# Reshaping a minibinder against bacterial lumazine synthase

The surface this binder covers is built around one helix of a bacterial 6,7-dimethyl-8-ribityllumazine synthase, an enzyme of riboflavin biosynthesis. The helix is acidic at one end and basic at the other, with small polar and hydrophobic side chains in between. Strands border it on one side and a loop on the other.

Target sequence: MSGSIVHEGTLSAAAQRVAIVAARFNDEIVSQLITGALSAHRKAGGKSADVEVVRVPGAFELPVAARRLAFAGQFTAIVALGCVVRGDTPHFDFVAGECARGLMQVALDTGVPVIFGVLTTETFEQAQERASVTRMNKGGESMHAALEMASLLTRW

Starting binder, 67 residues: GLSKEFEEALEEFRADKSNAELFRKLLKAAKTDEERDKVWDAMVEYFDDGDDDEVAKAFADWVIEQR

Modelled complex:
Amino acid sequence: MSGSIVHEGTLSAAAQRVAIVAARFNDEIVSQLITGALSAHRKAGGKSADVEVVRVPGAFELPVAARRLAFAGQFTAIVALGCVVRGDTPHFDFVAGECARGLMQVALDTGVPVIFGVLTTETFEQAQERASVTRMNKGGESMHAALEMASLLTRW
Amino acid sequence: GLSKEFEEALEEFRADKSNAELFRKLLKAAKTDEERDKVWDAMVEYFDDGDDDEVAKAFADWVIEQR
């Protein structure tokens, strides 16, 4: 070893039980995020029994559900999925900001990585492009981040 | 084993991966844990070739309904 130690996670899902908590609001978009995340877990060697999906009404409800899942002690990472488009709600900044802050707090309080896979876009078309499994696949990217963090934290 | 009905539905979907009706037919034919597990494999294959939001939505809905 040359004088420093490097710790990195992997993208393997083989030993990772992951919870997905997904908002129902903008389900046309969120369903793409869910499928992208599920496929990424499977493609990384995961079993269908090692992923669990919990649905909540909207992005504002994601933190409380994530907290319950984190305290269950069965998951090595949580992926929070949602979609908030400016113009769909006069509460855009509030919902997105409090969602992000709440999810960060869950991760800090529990030590379970919670991935912020909530799209916050100016237009619906931007959200479609980001969520599309064959385009930007942000759901899959979120699962990759979850697997990397889960593996890092279980080794370290 | 896979049933003949499931295998035929799988081959039909593989031949036309943008066809949500064929995908729904495949989902309906999946009756055993082994067959359901093969649906997951088919979705991984689909992401390399497909571009139909209805297929992706149908898969997410199907996974959720099993709970």

The binder meets this surface with its third and fourth helices. Helix 3 faces the target's basic R42 and K43, while helix 4 crosses the target's S31, I34, T35 and L38. A script chooses the mutations, and each candidate is made from, and compared with, the best design so far. All structures and outcomes here are computer predictions, not measurements.

## Candidate 1: W40Q and A56I

With W40Q and A56I, the binder ranks far lower than the starting design. In helix 3, W40 lies against the target's L38, R42 and S48, and glutamine keeps only R42 and S48. In helix 4, isoleucine retains the contact of A56 with the target's T35 and adds Q32, but the binder's D53 loses its hold on Q32.

Giving up a broad aromatic face may be costly, and the branched isoleucine may crowd its neighbors. The pair cannot separate these effects.

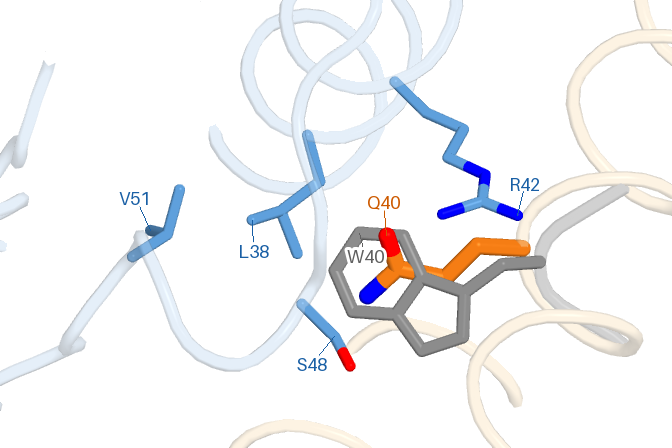
W40Q beside the target's L38, R42, S48 and V51, with the old side chain in gray, the new one in orange and target residues in blue. Dashes in these pictures mark polar contacts in a single prediction; the text follows the consensus of the predictions, so the two can differ.

## Candidate 2: K38R, F47P and A56I

Combining K38R, F47P and A56I makes binding much less likely, by the model. Binder position 38, in helix 3, makes no lasting contact as either lysine or arginine. Later in that helix, F47 rests on the target's V133, a contact that proline gives up. Proline also lacks the backbone NH that a helix uses for hydrogen bonding. I56 reaches the target's Q32, T35 and V133, but that wider reach does not rescue the combination.

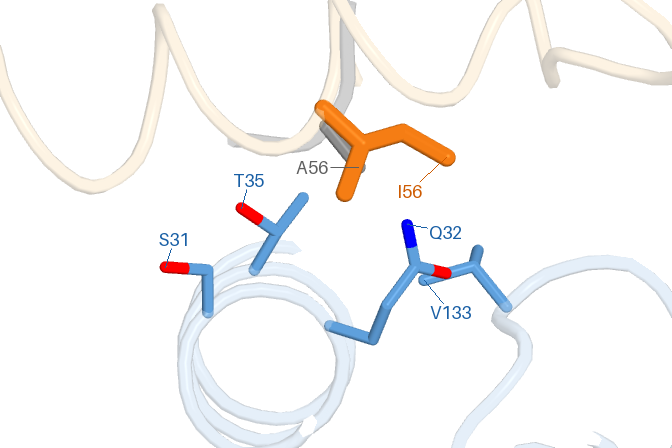
A56I with the target's S31, Q32, T35 and V133.

## Candidate 3: W40P and A56I

Pairing W40P with A56I also ranks far lower. The model cannot place this binder with confidence, so there are no new contacts to read. Proline removes the ring that covers the target's L38, R42 and S48, and it probably distorts helix 3. A56I has now appeared in three poor candidates, though always beside another plausible cause.

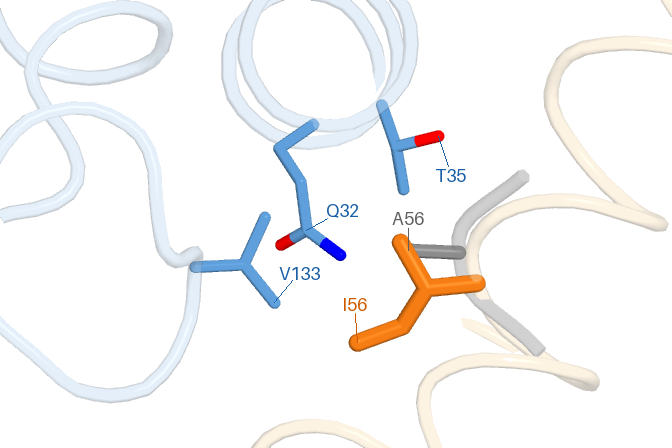
A56I near the target's Q32, T35 and V133.

## Candidate 4: F47N and A60Q

F47N and A60Q together rank lower. Asparagine only grazes the area around the target's V133, where phenylalanine made a nonpolar contact. In helix 4, A60 sits against the target's S31 and I34, and glutamine keeps both while forming side-chain hydrogen bonds to S31 and T35. Meanwhile, the binder's D37 loses its salt bridge to the target's R42. The new hydrogen bonds apparently do not repay these losses.

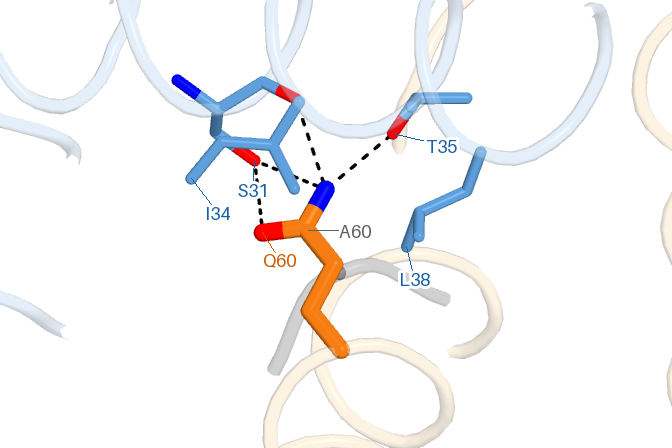
A60Q among the target's S31, I34, T35 and L38.

## Candidate 5: D37G and K57R

The model finds the binder with D37G and K57R far less likely to bind. It offers no dependable placement, leaving only the old contacts as a guide. D37, in helix 3, pairs with the target's R42, and glycine both removes that charge and tends to loosen helices. K57, in helix 4, pairs with the target's D27 and touches S31. Arginine preserves the charge, so D37G is the more natural suspect.

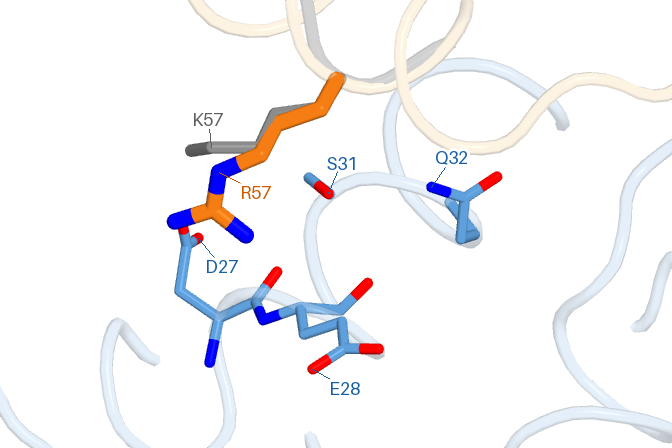
K57R, laid onto the earlier design's pose, near the target's D27, E28, S31 and Q32.

## Candidate 6: G50K and A56E

Introducing G50K and A56E sends the ranking sharply down. Again, the binder's position is uncertain. G50 lies in the loop between helices 3 and 4 and only brushes the target's T134, but the turn may need its flexibility. A56E puts a charge where a small methyl group sat against the target's T35, which could be costly if it is buried.

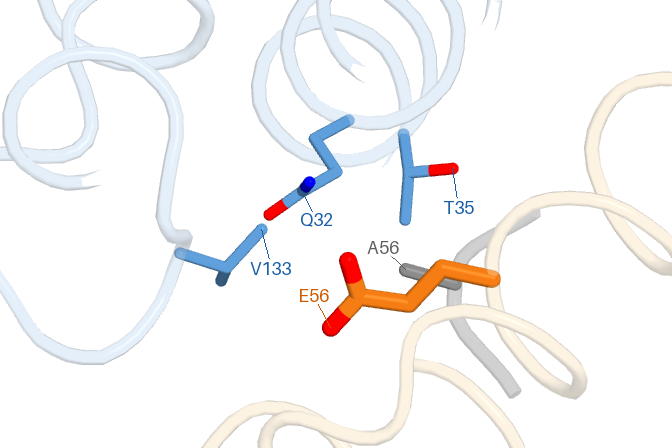
A56E beside the target's Q32, T35 and V133.

## Candidate 7: V44M and F47M

Two methionines in helix 3, V44M and F47M, leave the binder less likely to bind, by the model. M44 keeps valine's contacts with the target's R42 and K43, M47 keeps V133, and both add the target's S39. Elsewhere, the binder's D51 loses its hydrogen bond to the target's T134, and its I64 leaves R55. Long, flexible side chains may reach more of the surface while fitting it less well.

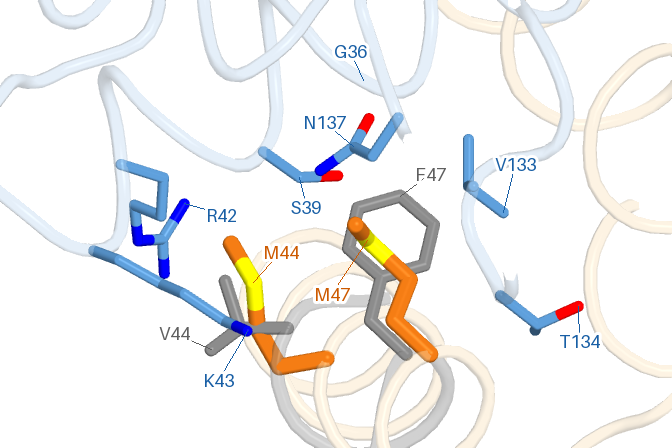
F47M and V44M with the target's S39, R42, K43, V133 and nearby residues.

## Candidate 8: F47N, K57R and I64L

The trio of F47N, K57R and I64L ranks below the best design so far. N47 gives up the target's V133 and merely skims T134. R57 lies against the target's E28 and S31 but lacks the salt bridge that lysine made to D27, so keeping a charge does not guarantee keeping its partner. Near the end of helix 4, leucine preserves isoleucine's contacts with the target's V53 and R55. The contacts thus point more toward binder positions 47 and 57.

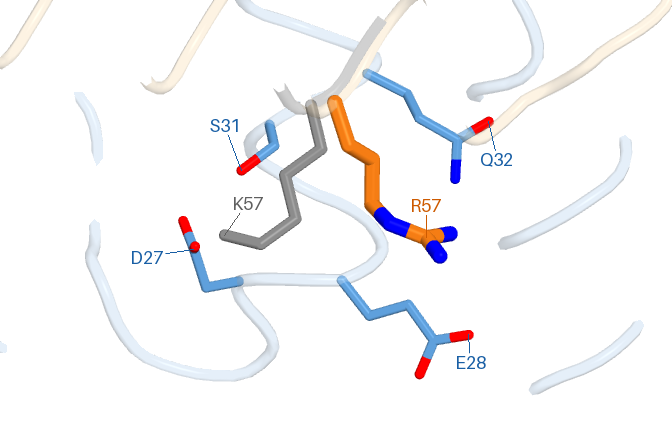
K57R next to the target's D27, E28, S31 and Q32.

## Candidate 9: D41E, F47V and I64P

A large fall in rank follows D41E, F47V and I64P. In helix 3, E41 maintains aspartate's salt bridge to the target's R42, while V47 keeps the target's V133 and adds S39. P64, however, lets go of the target's strand residues V53 and R55. That loss, with a probable disruption of helix 4, is the likeliest explanation.

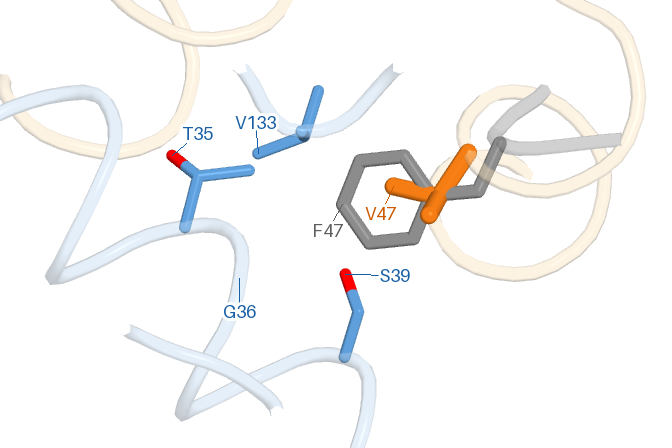
F47V with the target's T35, G36, S39 and V133.

## Candidate 10: W40P, F47P and K57A

With W40P, F47P and K57A, predicted binding becomes far less likely. No reliable arrangement of the complex emerges. Two prolines now interrupt helix 3, replacing the rings that met the target's L38, R42, S48 and V133, and alanine cannot pair with the target's D27. Both the helix and its contacts probably suffer.

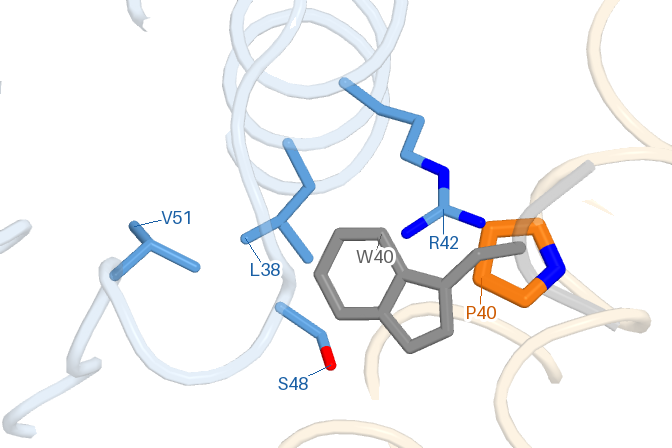
W40P, laid onto the earlier design's pose, beside the target's L38, R42, S48 and V51.

## Candidate 11: D37E, W40Y and F47V

With D37E, W40Y and F47V, the binder ranks higher and becomes the best design so far. E37 keeps the salt bridge and backbone hydrogen bond to the target's R42, and its longer side chain adds a hydrogen bond to S48. Y40 holds an aromatic ring against the target's R42 and S48, though it gives up L38. V47 stays on the target's V133, where the binder's Y46 now joins it.

Each mutation preserves the chemical character of its position, and none can be credited alone. Since this candidate loses both the L38 contact at binder position 40 and the hydrogen bond from D51 to the target's T134, neither looks essential. All three mutations carry forward.

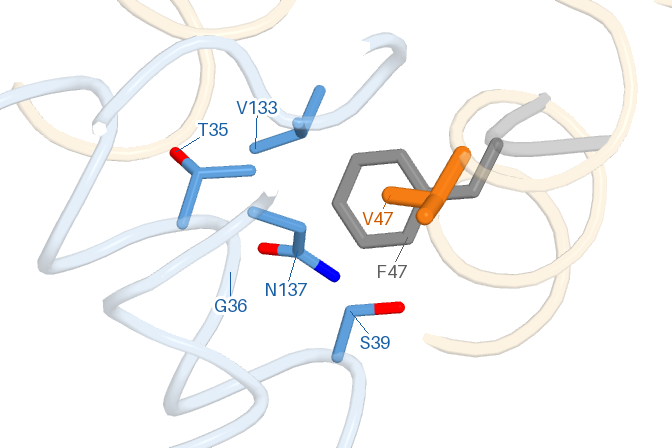
F47V among the target's T35, G36, S39, V133 and N137.

## Candidate 12: V44M and V63A

V44M with V63A ranks far below the best design so far. In that design, V44 touches the target's S39, R42 and K43, and methionine here loses S39. In helix 4, V63 rests on the target's L38, which alanine scarcely reaches. With Y40 already off L38, this hydrophobic contact may be hard to spare, although V44M also featured in an earlier decline.

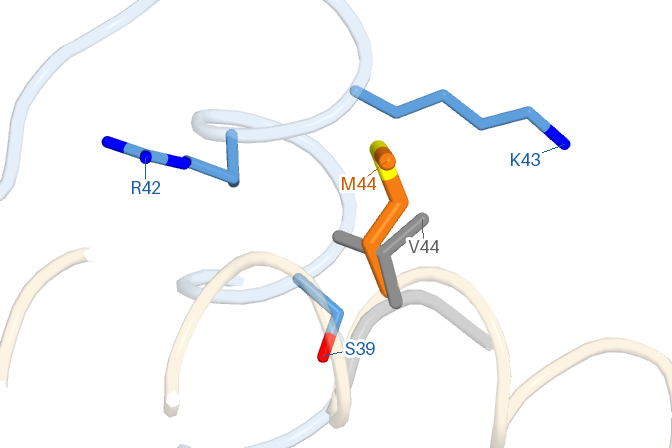
V44M against the target's S39, R42 and K43.

## Candidate 13: Y40I, V44F and D61T

By the model, Y40I, V44F and D61T make the binder much less likely to bind. Its placement is too uncertain to show new contacts. Isoleucine removes the flat ring beside the target's R42 and S48, while phenylalanine may be too bulky for valine's place by S39, R42 and K43. In helix 4, D61T removes a negative charge close to the target's acidic D27, but any benefit is hidden.

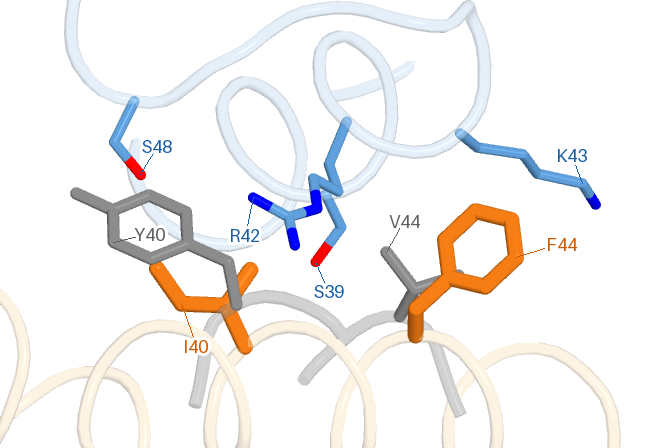
V44F and Y40I near the target's S39, R42, K43 and S48.

## Candidate 14: E37Q, Y40G and D48E

The ranking drops steeply with E37Q, Y40G and D48E. Q37 still hydrogen-bonds to the target's R42, but loses the salt bridge and the bond to S48. G40 leaves almost nothing where the ring was. At the end of helix 3, E48 preserves aspartate's salt bridge to the target's K43, so the damage probably centers on the site around R42.

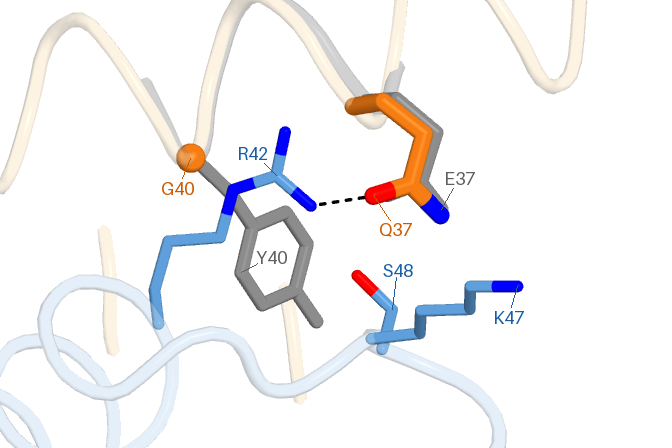
E37Q and Y40G with the target's R42, K47 and S48.

## Candidate 15: Y46F and A56P

Y46F and A56P make the binder more likely to bind, by the model, and both carry forward. Without tyrosine's hydroxyl, F46 in helix 3 keeps the target's V133 and adds T134. P56 retains alanine's contacts with the target's T35 and V133, including the backbone hydrogen bond to T35, and adds Q32.

This proline sits near the start of helix 4, where the residue is generally easier to accommodate. Isoleucine reached the same target residues in Candidate 2, so contacts alone do not explain the difference. Proline's compact, rigid ring may fit better, or Y46F may supply the gain.

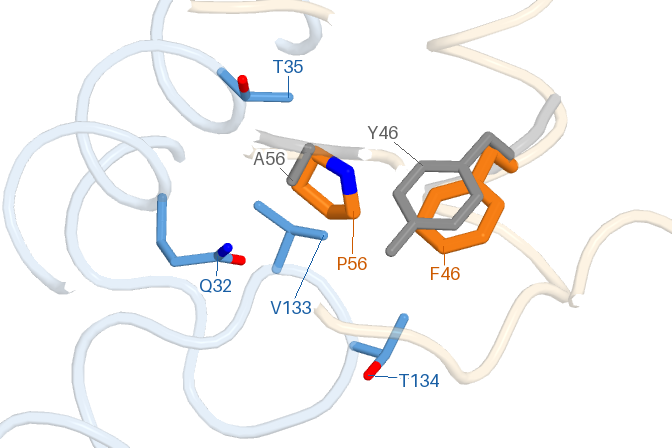
A56P and Y46F beside the target's Q32, T35, V133 and T134.

## Candidate 16: K17L and D53E

Adding K17L and D53E ranks higher than the best design so far, and both are kept. Binder position 17 lies in a loop and has no persistent target contact before or after. Early in helix 4, E53 keeps the backbone hydrogen bond to the target's Q32 and gains a hydrogen bond to S132. Glutamate's extra reach is a plausible reason for the gain, though an indirect effect of K17L remains possible.

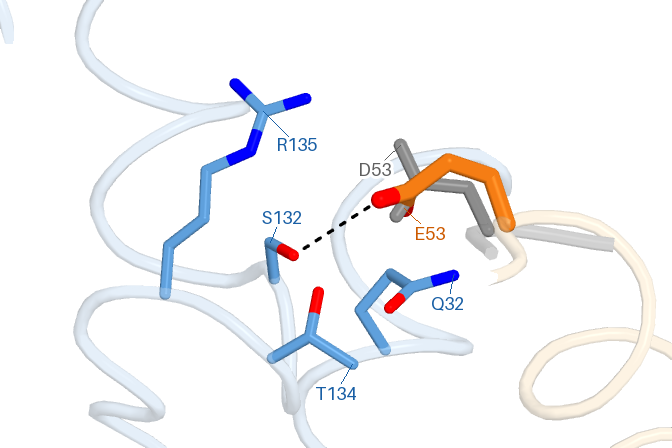
D53E with the target's Q32, S132, T134 and R135.

## The final design

Candidate 16 is the best overall. It carries K17L, D37E, W40Y, Y46F, F47V, D53E and A56P, ranks far higher than the start, and has a confidently predicted interface.

Final sequence: GLSKEFEEALEEFRADLSNAELFRKLLKAAKTDEEREKVYDAMVEFVDDGDDEEVPKAFADWVIEQR

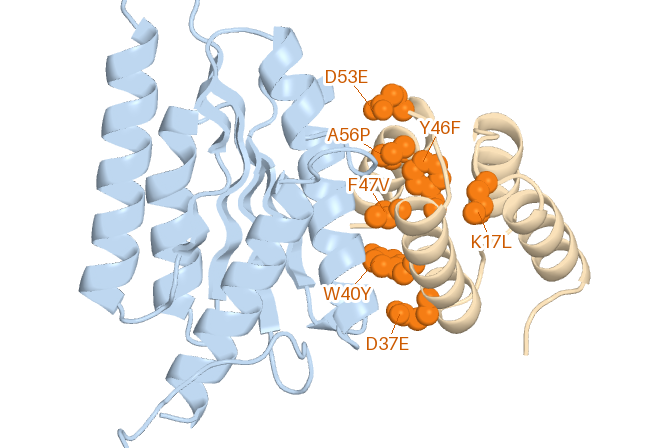
The whole final complex, with the target in pale blue, the binder in pale orange and the side chains that differ from the start as orange spheres.

## What this target wants from a binder

At the basic end of the target's helix, the predictions favor acidic side chains: binder E37 and D41 against R42, and binder D48 against K43. Between them, they favor an aromatic ring at binder position 40 and a compact valine at 44. The target's loop at V133 appears to suit nonpolar partners, here F46 and V47, while binder E53 reaches the neighboring S132.

Along helix 4, the favored design sets compact P56 and A60 against the target's Q32, T35, S31 and I34. Binder F59 and V63 cover the target's L38, I64 meets R55, and K57 pairs with D27. Binder D61 remains near that same D27, and the value of removing this like charge is unresolved.

The predictions disfavor proline at binder positions 40, 47 and 64, loss of the acid at 37 or the ring at 40, a larger side chain at 44, a polar one at 47 and a smaller one at 63. Isoleucine and glutamate at 56 also appear only in lower-ranked candidates. Because every candidate combines mutations, these preferences are inferences from patterns, with no single change tested alone.